# Side-chain swaps in a nanobody against a DUF3471 domain

The target was a DUF3471 domain-containing protein from the Terrabacteria group.

Target sequence: MVRRPTNRLPEYVGNYKAHAGIGMTVEVEEGKLMLTMNKAKIPLRSVEEDGFALNVGGNENVLRFTRDSQGNLNRINLGGMMPLIKEIAV

Starting nanobody (both chains numbered sequentially): QVQLQESGGGLVQAGGSLRLSCTTSGLTFRISVISWFRQAPGEEREFVGAIIPRLGLTDYADSVKGRFTISRDNAKNTFYLQMNSLKTEDTAVYYCAAYLADDDDPDGYPEYWGQGTQVTVSS

In silico complex, binder last:
């Protein structure tokens, strides 16, 4: 497991949406990243740069955030799933 | 490569329940997301809910949260939409649709669609 400064966790916070209306929210709660989908909250466990493991019902997967050419986080990728695009704050 | 078939639609009284099925066939291991949409007469298709089969995570439109539940058969060929506390405004043709794992069109619609099944909720 990769250790990182907790002050970088806010970089990942946001609403991420696929075109078909599927969405996820990433928040910080008590120093941990939490993934929310339909009110289910799942803790994200850091495993690599911009990569987090999650376990749902005994199924473990890796969620990876990607960055644009300017280094800004703009997408989530879940192991070959279609990407979810970070919504721009109003 | 992937075929989807809805079933279980019909006429139901308001307050009632109905379970729709989406049976998948073909290269089903490629399915990344199963989504349910609906279309009322004169309306555009509306997102209802989705499941990410590998994770078991679900999402729902606000209009159906708490009333509709998506689940999966243990045999993993069938996905269900359980509809409870039905209202007349739930009347629509319901579709299941699939995104595939190696689809790299992030702005596209689901690539595979069923034919639809009619749900009619009477008062």
């Amino acid at each position: 497991m990769v250790r990182r400064p907790t002050n970088r966790l806010p970089e990942y916070v946001g609403n991420y949406k696929a075109h078909a209306g599927i969405g996820m929210t990433v928040e910080v709660e008590e120093g941990k990243l939490m993934l929310t989908m339909n009110k289910a909250k799942i803790p994200l466990r850091s495993v690599e740069e911009d990569g987090f493991a999650l376990n749902v019902g005994g199924n473990e997967n890796v969620l990876r955030f990607t960055r644009d050419s300017q280094g800004n986080l703009n997408r989530i990728n879940l192991g070959g799933m279609m990407p979810l695009i970070k919504e721009i704050a109003v | 490569q992937v075929q989807l078939q809805e079933s279980g639609g019909g006429l139901v009284q308001a307050g009632g329940s109905l379970r729709l099925s989406c049976t998948t066939s073909g290269l089903t291991f490629r399915i990344s997301v199963i989504s349910w949409f609906r279309q009322a007469p004169g309306e555009e298709r509306e997102f209802v809910g989705a499941i990410i089969p590998r994770l078991g995570l679900t999402d729902y439109a606000d209009s159906v949260k708490g009333r509709f539940t998506i689940s999966r058969d243990n045999a993993k060929n069938t996905f269900y939409l359980q509809m409870n506390s039905l209202k007349t405004e739930d009347t629509a043709v319901y579709y299941c649709a699939a995104y595939l794992a190696d689809d790299d069109d992030p702005d596209g619609y689901p690539e595979y669609w069923g034919q639809g099944t009619q749900v009619t909720v009477s008062s």

All structures and binding outcomes described here were computed, and none was measured experimentally.

## Mutant 1: L55I + Y99R

The starting nanobody served as the template, meaning the best design so far. Its CDR2 residue L55 lay against target N61 and L78, while Y99 in CDR3 covered target A20 and M82. When L55I + Y99R was introduced, predicted binding declined.

No reliable pose emerged. Arginine may have suited the nonpolar patch poorly, although isoleucine's different branching could also have mattered.

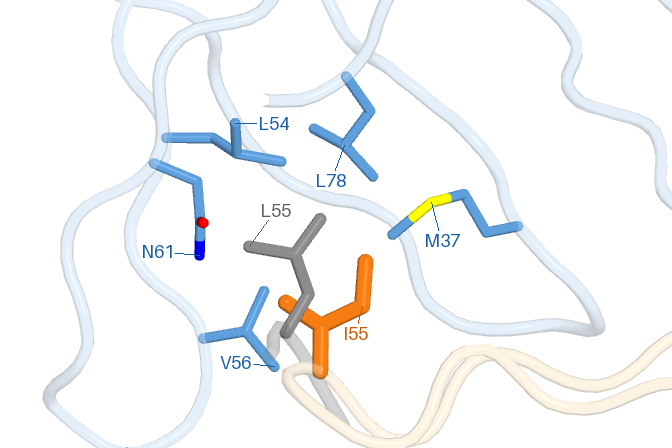
L55I beside target M37, L54, V56, N61 and L78, with the old side chain gray, the new one orange and target residues blue. Dashes in these pictures mark polar contacts in a single prediction; the discussion ignores those that don't recur across predictions.

## Mutant 2: L55N + Y99W

These swaps replaced the same leucine, beside target N61 and L78, and the same tyrosine, over target A20 and M82. The predicted direction of binding was downward.

The pose was again uncertain. Asparagine offered little nonpolar surface, and tryptophan may have been too bulky.

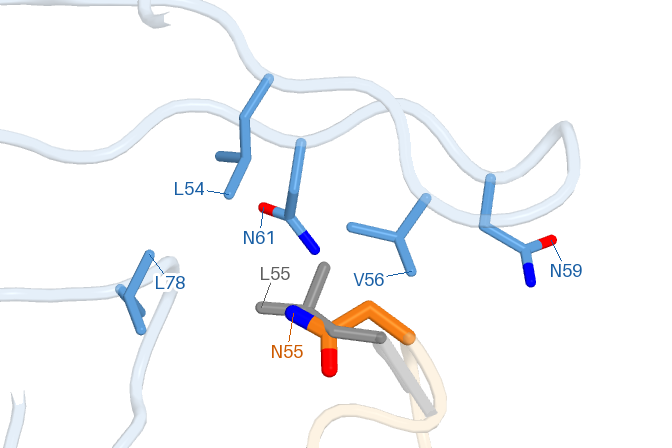
L55N, laid onto the template's pose, near target V56, N61 and L78.

## Mutant 3: T58L + P106L

T58 in CDR2 grazed target M37 and N38, and P106 in CDR3 rested on target P83. Relative to the template, T58L + P106L weakened the predicted association.

The mutant could not be placed reliably. Losing proline's rigid ring may have loosened CDR3, but neither swap was tested alone.

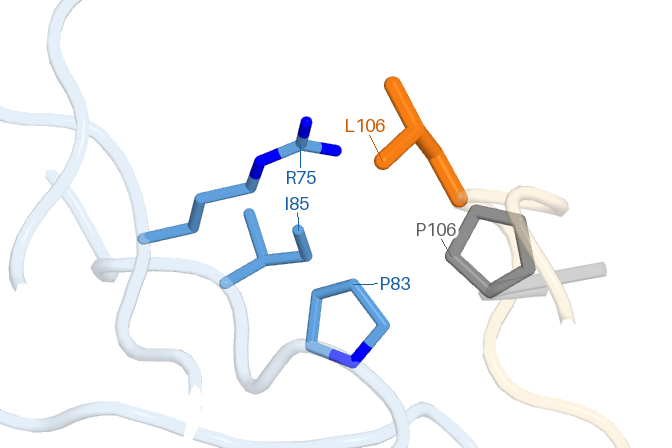
P106L near target R75, P83 and I85.

## Mutant 4: T58Y + P110T

T58 only brushed target M37 and N38, as P110 in CDR3 did target A20. Calculations indicated that T58Y + P110T strongly favored complex formation.

Y58 remained a marginal contact, and T110 had no lasting partner. The gains lay elsewhere: binder V33 reached target A20, binder S35 hydrogen-bonded to that alanine's backbone, and binder A101 met target M81. The pair may have acted indirectly by reseating the loops. This mutant became the template.

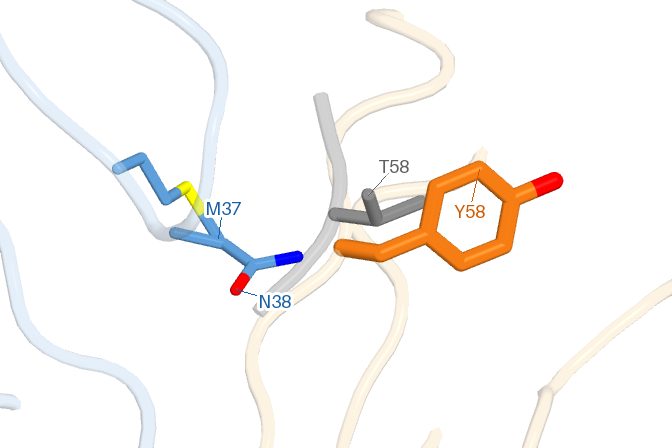
T58Y beside target M37 and N38.

## Mutant 5: I52A + Y99F

I52 in CDR2 touched target I22, M37 and M81, and Y99 covered target A20 and M82. With I52A + Y99F in the template, predicted binding improved.

A52 retained only target M81, while F99 added target H19. Binder V33 and L55 closed on target M81, and binder S32 hydrogen-bonded to its backbone. Three binder contacts lapsed: L55 with target N61, L57 with target I42, and A101 with target M81. Alanine plausibly made room around the methionine, while phenylalanine kept the ring without a hydroxyl to bury. Both swaps were carried forward.

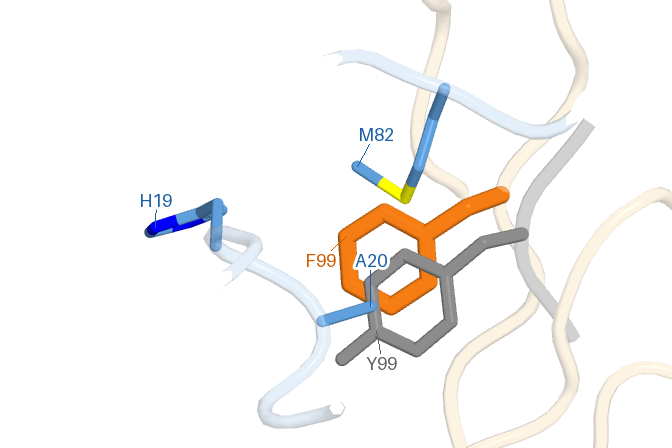
Y99F with target H19, A20 and M82.

## Mutant 6: A52K + L55A

Both A52 and L55 touched target M81, and L55 also reached target L78. For this pair, predicted binding went sharply downward.

No dependable pose was found. Lysine probably brought bulk and charge into a hydrophobic cluster just as alanine removed part of its wall.

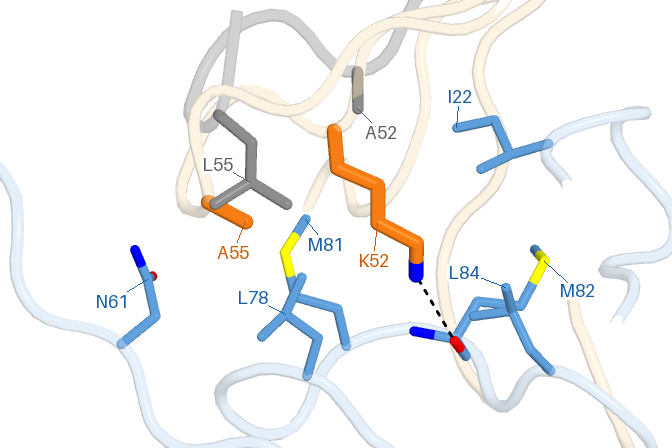
A52K + L55A among target I22, N61, L78, M81, M82 and L84.

## Mutant 7: A52N + Y109R

A52 met target M81, and Y109 in CDR3 spanned target H19, M82 and P83. Compared with the template, A52N + Y109R greatly weakened the modelled association.

N52 still touched target M81, but R109 found no steady partner. Binder S32 lost its hydrogen bond to that methionine and binder V33 its contact, while framework F47 left target A20. New contacts from binder L57 and A101 to target M81 and M82, respectively, apparently could not compensate for these losses and the missing aromatic ring.

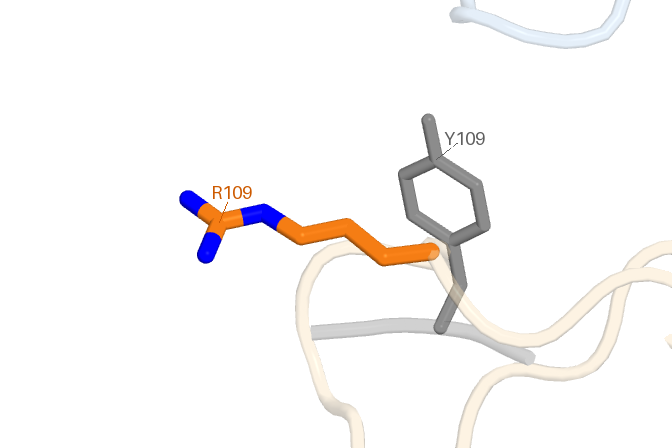
Y109R, with the template laid onto the new pose and no target residue close enough to draw.

## Mutant 8: R30S + P53I

Neither R30 in CDR1 nor P53 in CDR2 touched the target consistently. Calculations indicated that R30S + P53I favored complex formation.

The new residues made no steady contact either, and binder S32 lost its packing against target M81, though not its hydrogen bond. The contacts did not explain the gain. This mutant became the template.

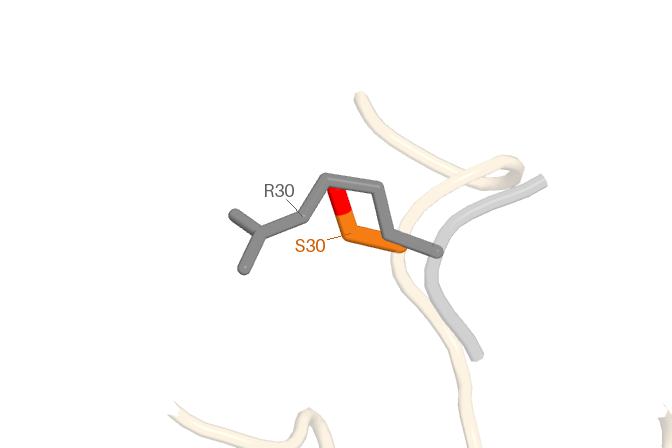
R30S, with no target residue close enough to draw.

## Mutant 9: V33F + A52Y

V33 in CDR1 nestled among target A20, I22, M81 and M82, and A52 also adjoined target M81. When V33F + A52Y was introduced, predicted binding declined steeply.

The pose became unreliable. Two aromatic rings probably overfilled a space that smaller side chains had fitted closely.

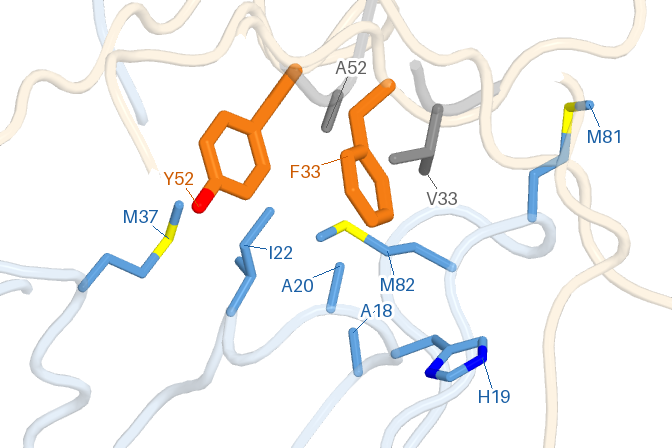
V33F + A52Y near target H19, A20, I22, M37, M81 and M82.

## Mutant 10: Y58S + A101Q

The backbone of Y58 now hydrogen-bonded to target N38, while A101 in CDR3 skimmed target G80 and M81. Predicted binding moved far downward with Y58S + A101Q.

S58 kept the backbone bond, and Q101 pressed against target G80. However, binder R54 lost its hydrogen bond to the backbone of target G79, and binder Y109 left target P83. Glutamine may have nudged this target loop away, or the missing tyrosine may have unsettled CDR2.

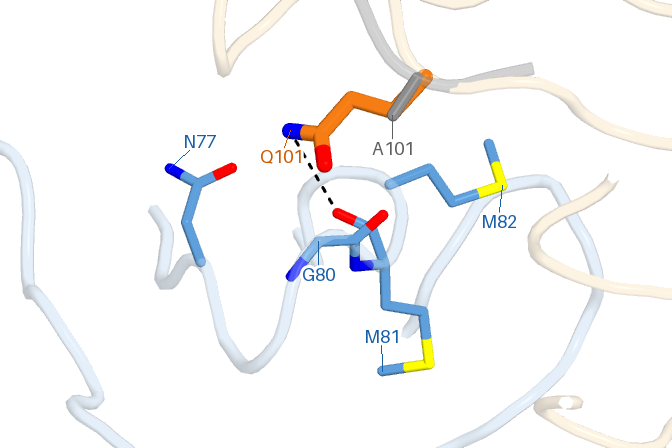
A101Q beside target N77, G80, M81 and M82.

## Mutant 11: D104E + G108L

In CDR3, D104 had no steady target partner, and G108 just grazed target P83. Relative to the template, D104E + G108L left the predicted association about the same.

Neither new side chain engaged the target, which probably explained the tolerance. The swaps were not retained.

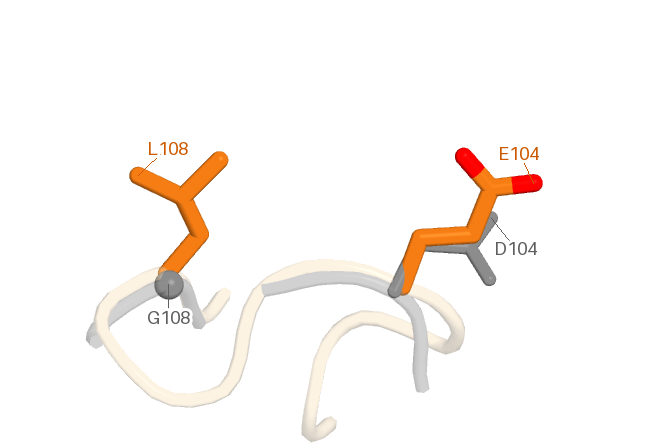
D104E + G108L, with no target residue close enough to draw.

## Mutant 12: S35D + R54N

S35 in CDR1 and R54 in CDR2 hydrogen-bonded to the backbone of target A20 and G79, respectively. Calculations indicated that S35D + R54N strongly disfavored complex formation.

No trustworthy pose resulted. Aspartate normally cannot donate a hydrogen bond as serine can, and asparagine lacks arginine's reach, so both anchors may have been lost.

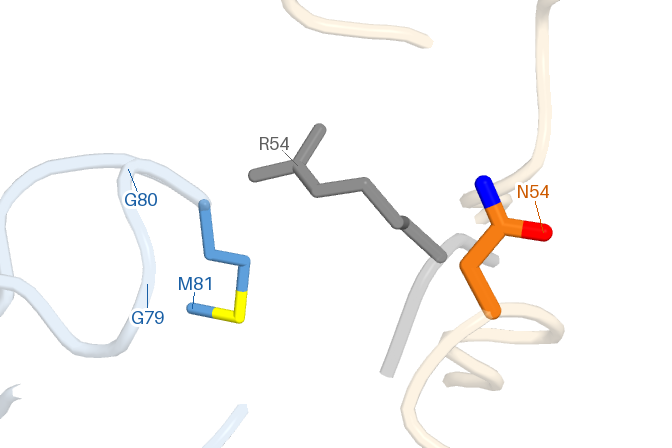
R54N, laid onto the template's pose, near target G79, G80 and M81.

## Mutant 13: L55F + G108Y

L55 lay against target L78 and M81, while G108 sat at the fringe of target P83. When L55F + G108Y entered the template, predicted binding fell steeply.

F55 kept both partners and added target V56 and N61, but binder A52 lost target M81. Y108 made no lasting contact. The larger ring at 55 may have wedged CDR2 away despite touching more residues, although an effect of Y108 could not be excluded.

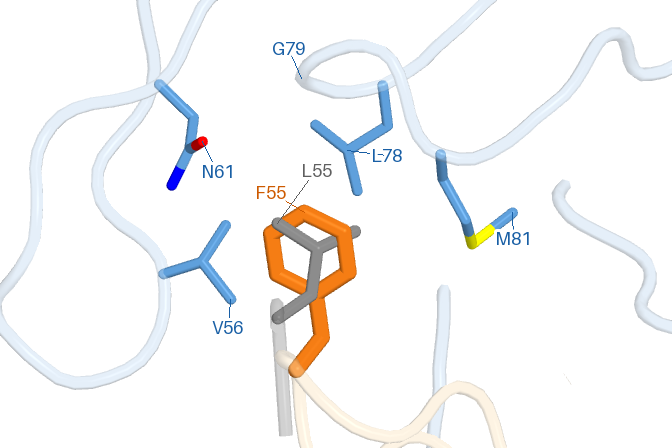
L55F among target V56, N61, L78, G79 and M81.

## Mutant 14: L57F + F99N

L57 in CDR2 rested on target M37, and F99 covered target H19, A20 and M82. The predicted trend in binding was steeply downward.

F57 kept its methionine contact, but N99 retained only target M82, and binder D59 slipped off target I22. Binder K65 gained a hydrogen bond to target N38 while approaching the like-charged target K39. Lost aromatic coverage and charge repulsion were both plausible costs.

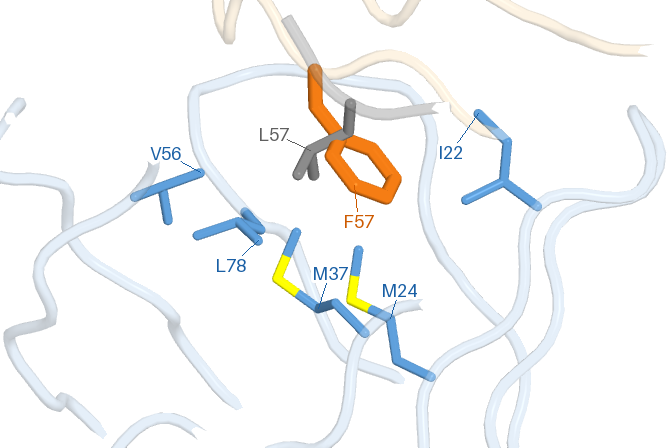
L57F near target I22, M24, M37, V56 and L78.

## Mutant 15: A52P + Y109R

A52 adjoined target M81, and Y109 lay across target H19, M82 and P83. Against the template, A52P + Y109R greatly weakened the predicted association.

P52 touched target I22, M37 and M81, whereas R109 merely brushed target H19. Binder S32 lost its hydrogen bond, and framework F37 and F47 both left target A20. The resemblance to mutant 7 cast suspicion on Y109R, but position 52 had changed both times.

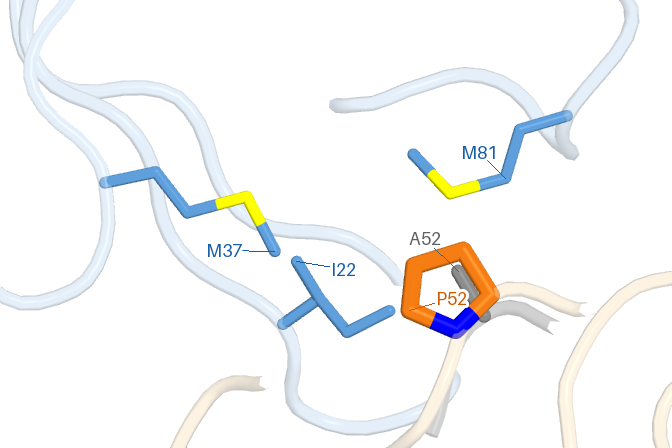
A52P with target I22, M37 and M81.

## Mutant 16: S35P + D59S

S35 hydrogen-bonded to the backbone of target A20. D59 in CDR2 did likewise with target G23 and also touched target I22. Calculations indicated that S35P + D59S heavily disfavored complex formation.

The mutant could not be positioned with confidence. Proline removed the hydroxyl and may have distorted the nanobody's strand, while serine was perhaps too short to replace aspartate.

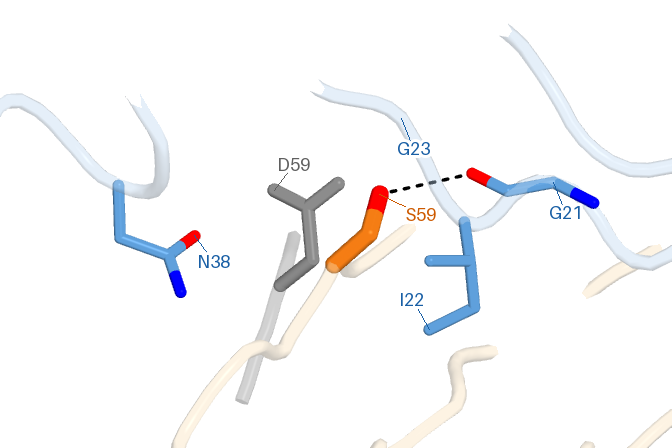
D59S beside target G21, I22, G23 and N38.

## Mutant 17: A50S + Y58L

A50 in CDR2 sat against target I22, and Y58 bonded through its backbone to target N38. When A50S + Y58L was introduced, predicted binding declined sharply.

Both contacts survived, but framework F47 lost target A20. This small change did not account well for so large a drop. A hydroxyl beside isoleucine may have been costly, or the tyrosine may have supported CDR2.

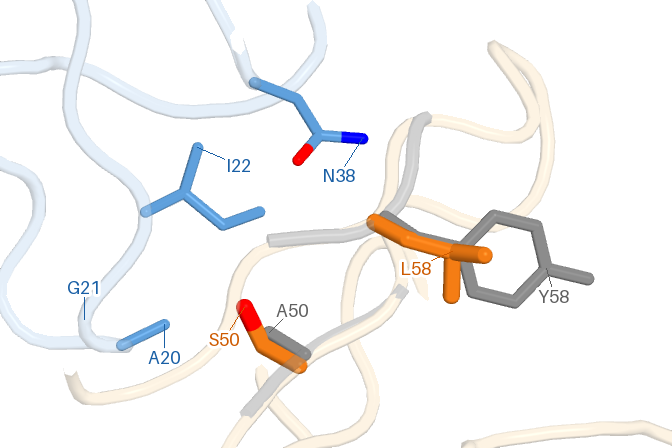
A50S + Y58L near target A20, G21, I22 and N38.

## What the target wanted from a binder

The best design was mutant 8, which carried R30S + I52A + P53I + T58Y + Y99F + P110T. Its modelled interface was confident, and its predicted binding far exceeded that of the starting nanobody.

Final sequence: QVQLQESGGGLVQAGGSLRLSCTTSGLTFSISVISWFRQAPGEEREFVGAIAIRLGLYDYADSVKGRFTISRDNAKNTFYLQMNSLKTEDTAVYYCAAFLADDDDPDGYTEYWGQGTQVTVSS

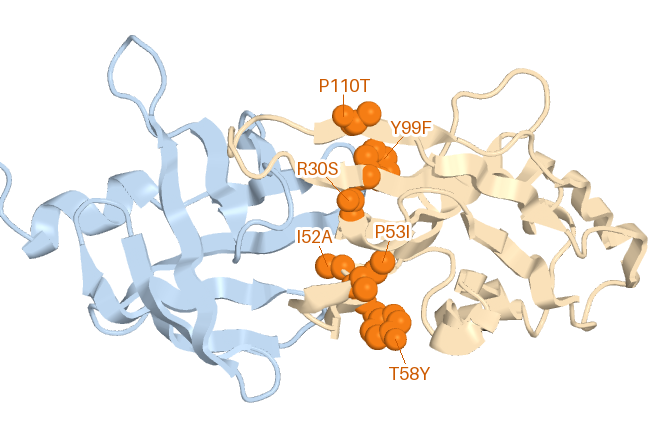
The final complex, with the target pale blue, the binder pale orange and side chains differing from the start as orange spheres.

The predictions favored a close, largely nonpolar fit around target H19–I22 and L78–P83. Compact binder side chains lined the center: V33 and A50 against target I22, and V33 and A52 against target M81. Binder leucines flanked them, L55 at target L78 and M81 and L57 at target M37. Binder aromatics covered the rest, with F37, F47 and F99 at target A20, and F99 and Y109 at target H19 and M82.

The favored polar contacts mostly involved backbone atoms. Binder S32, S35, R54 and D59 bonded to the main chain of target M81, A20, G79 and G23, respectively. The backbones of binder Y58 and P106 bonded to target N38 and N77, and binder D107 formed a salt bridge with target R75. Tyrosine was the favored residue at binder position 58, for reasons its contacts left unclear.

Because swaps always came in pairs, these preferences remained inferences. The predictions argued against large rings at binder positions 33, 52 and 55, charged or amide side chains at 52, 99 and 109, and disturbing the hydrogen bonds from 35, 54 and 59. They favored preserving the snug fit around target A20 and M81 over simply adding bulk.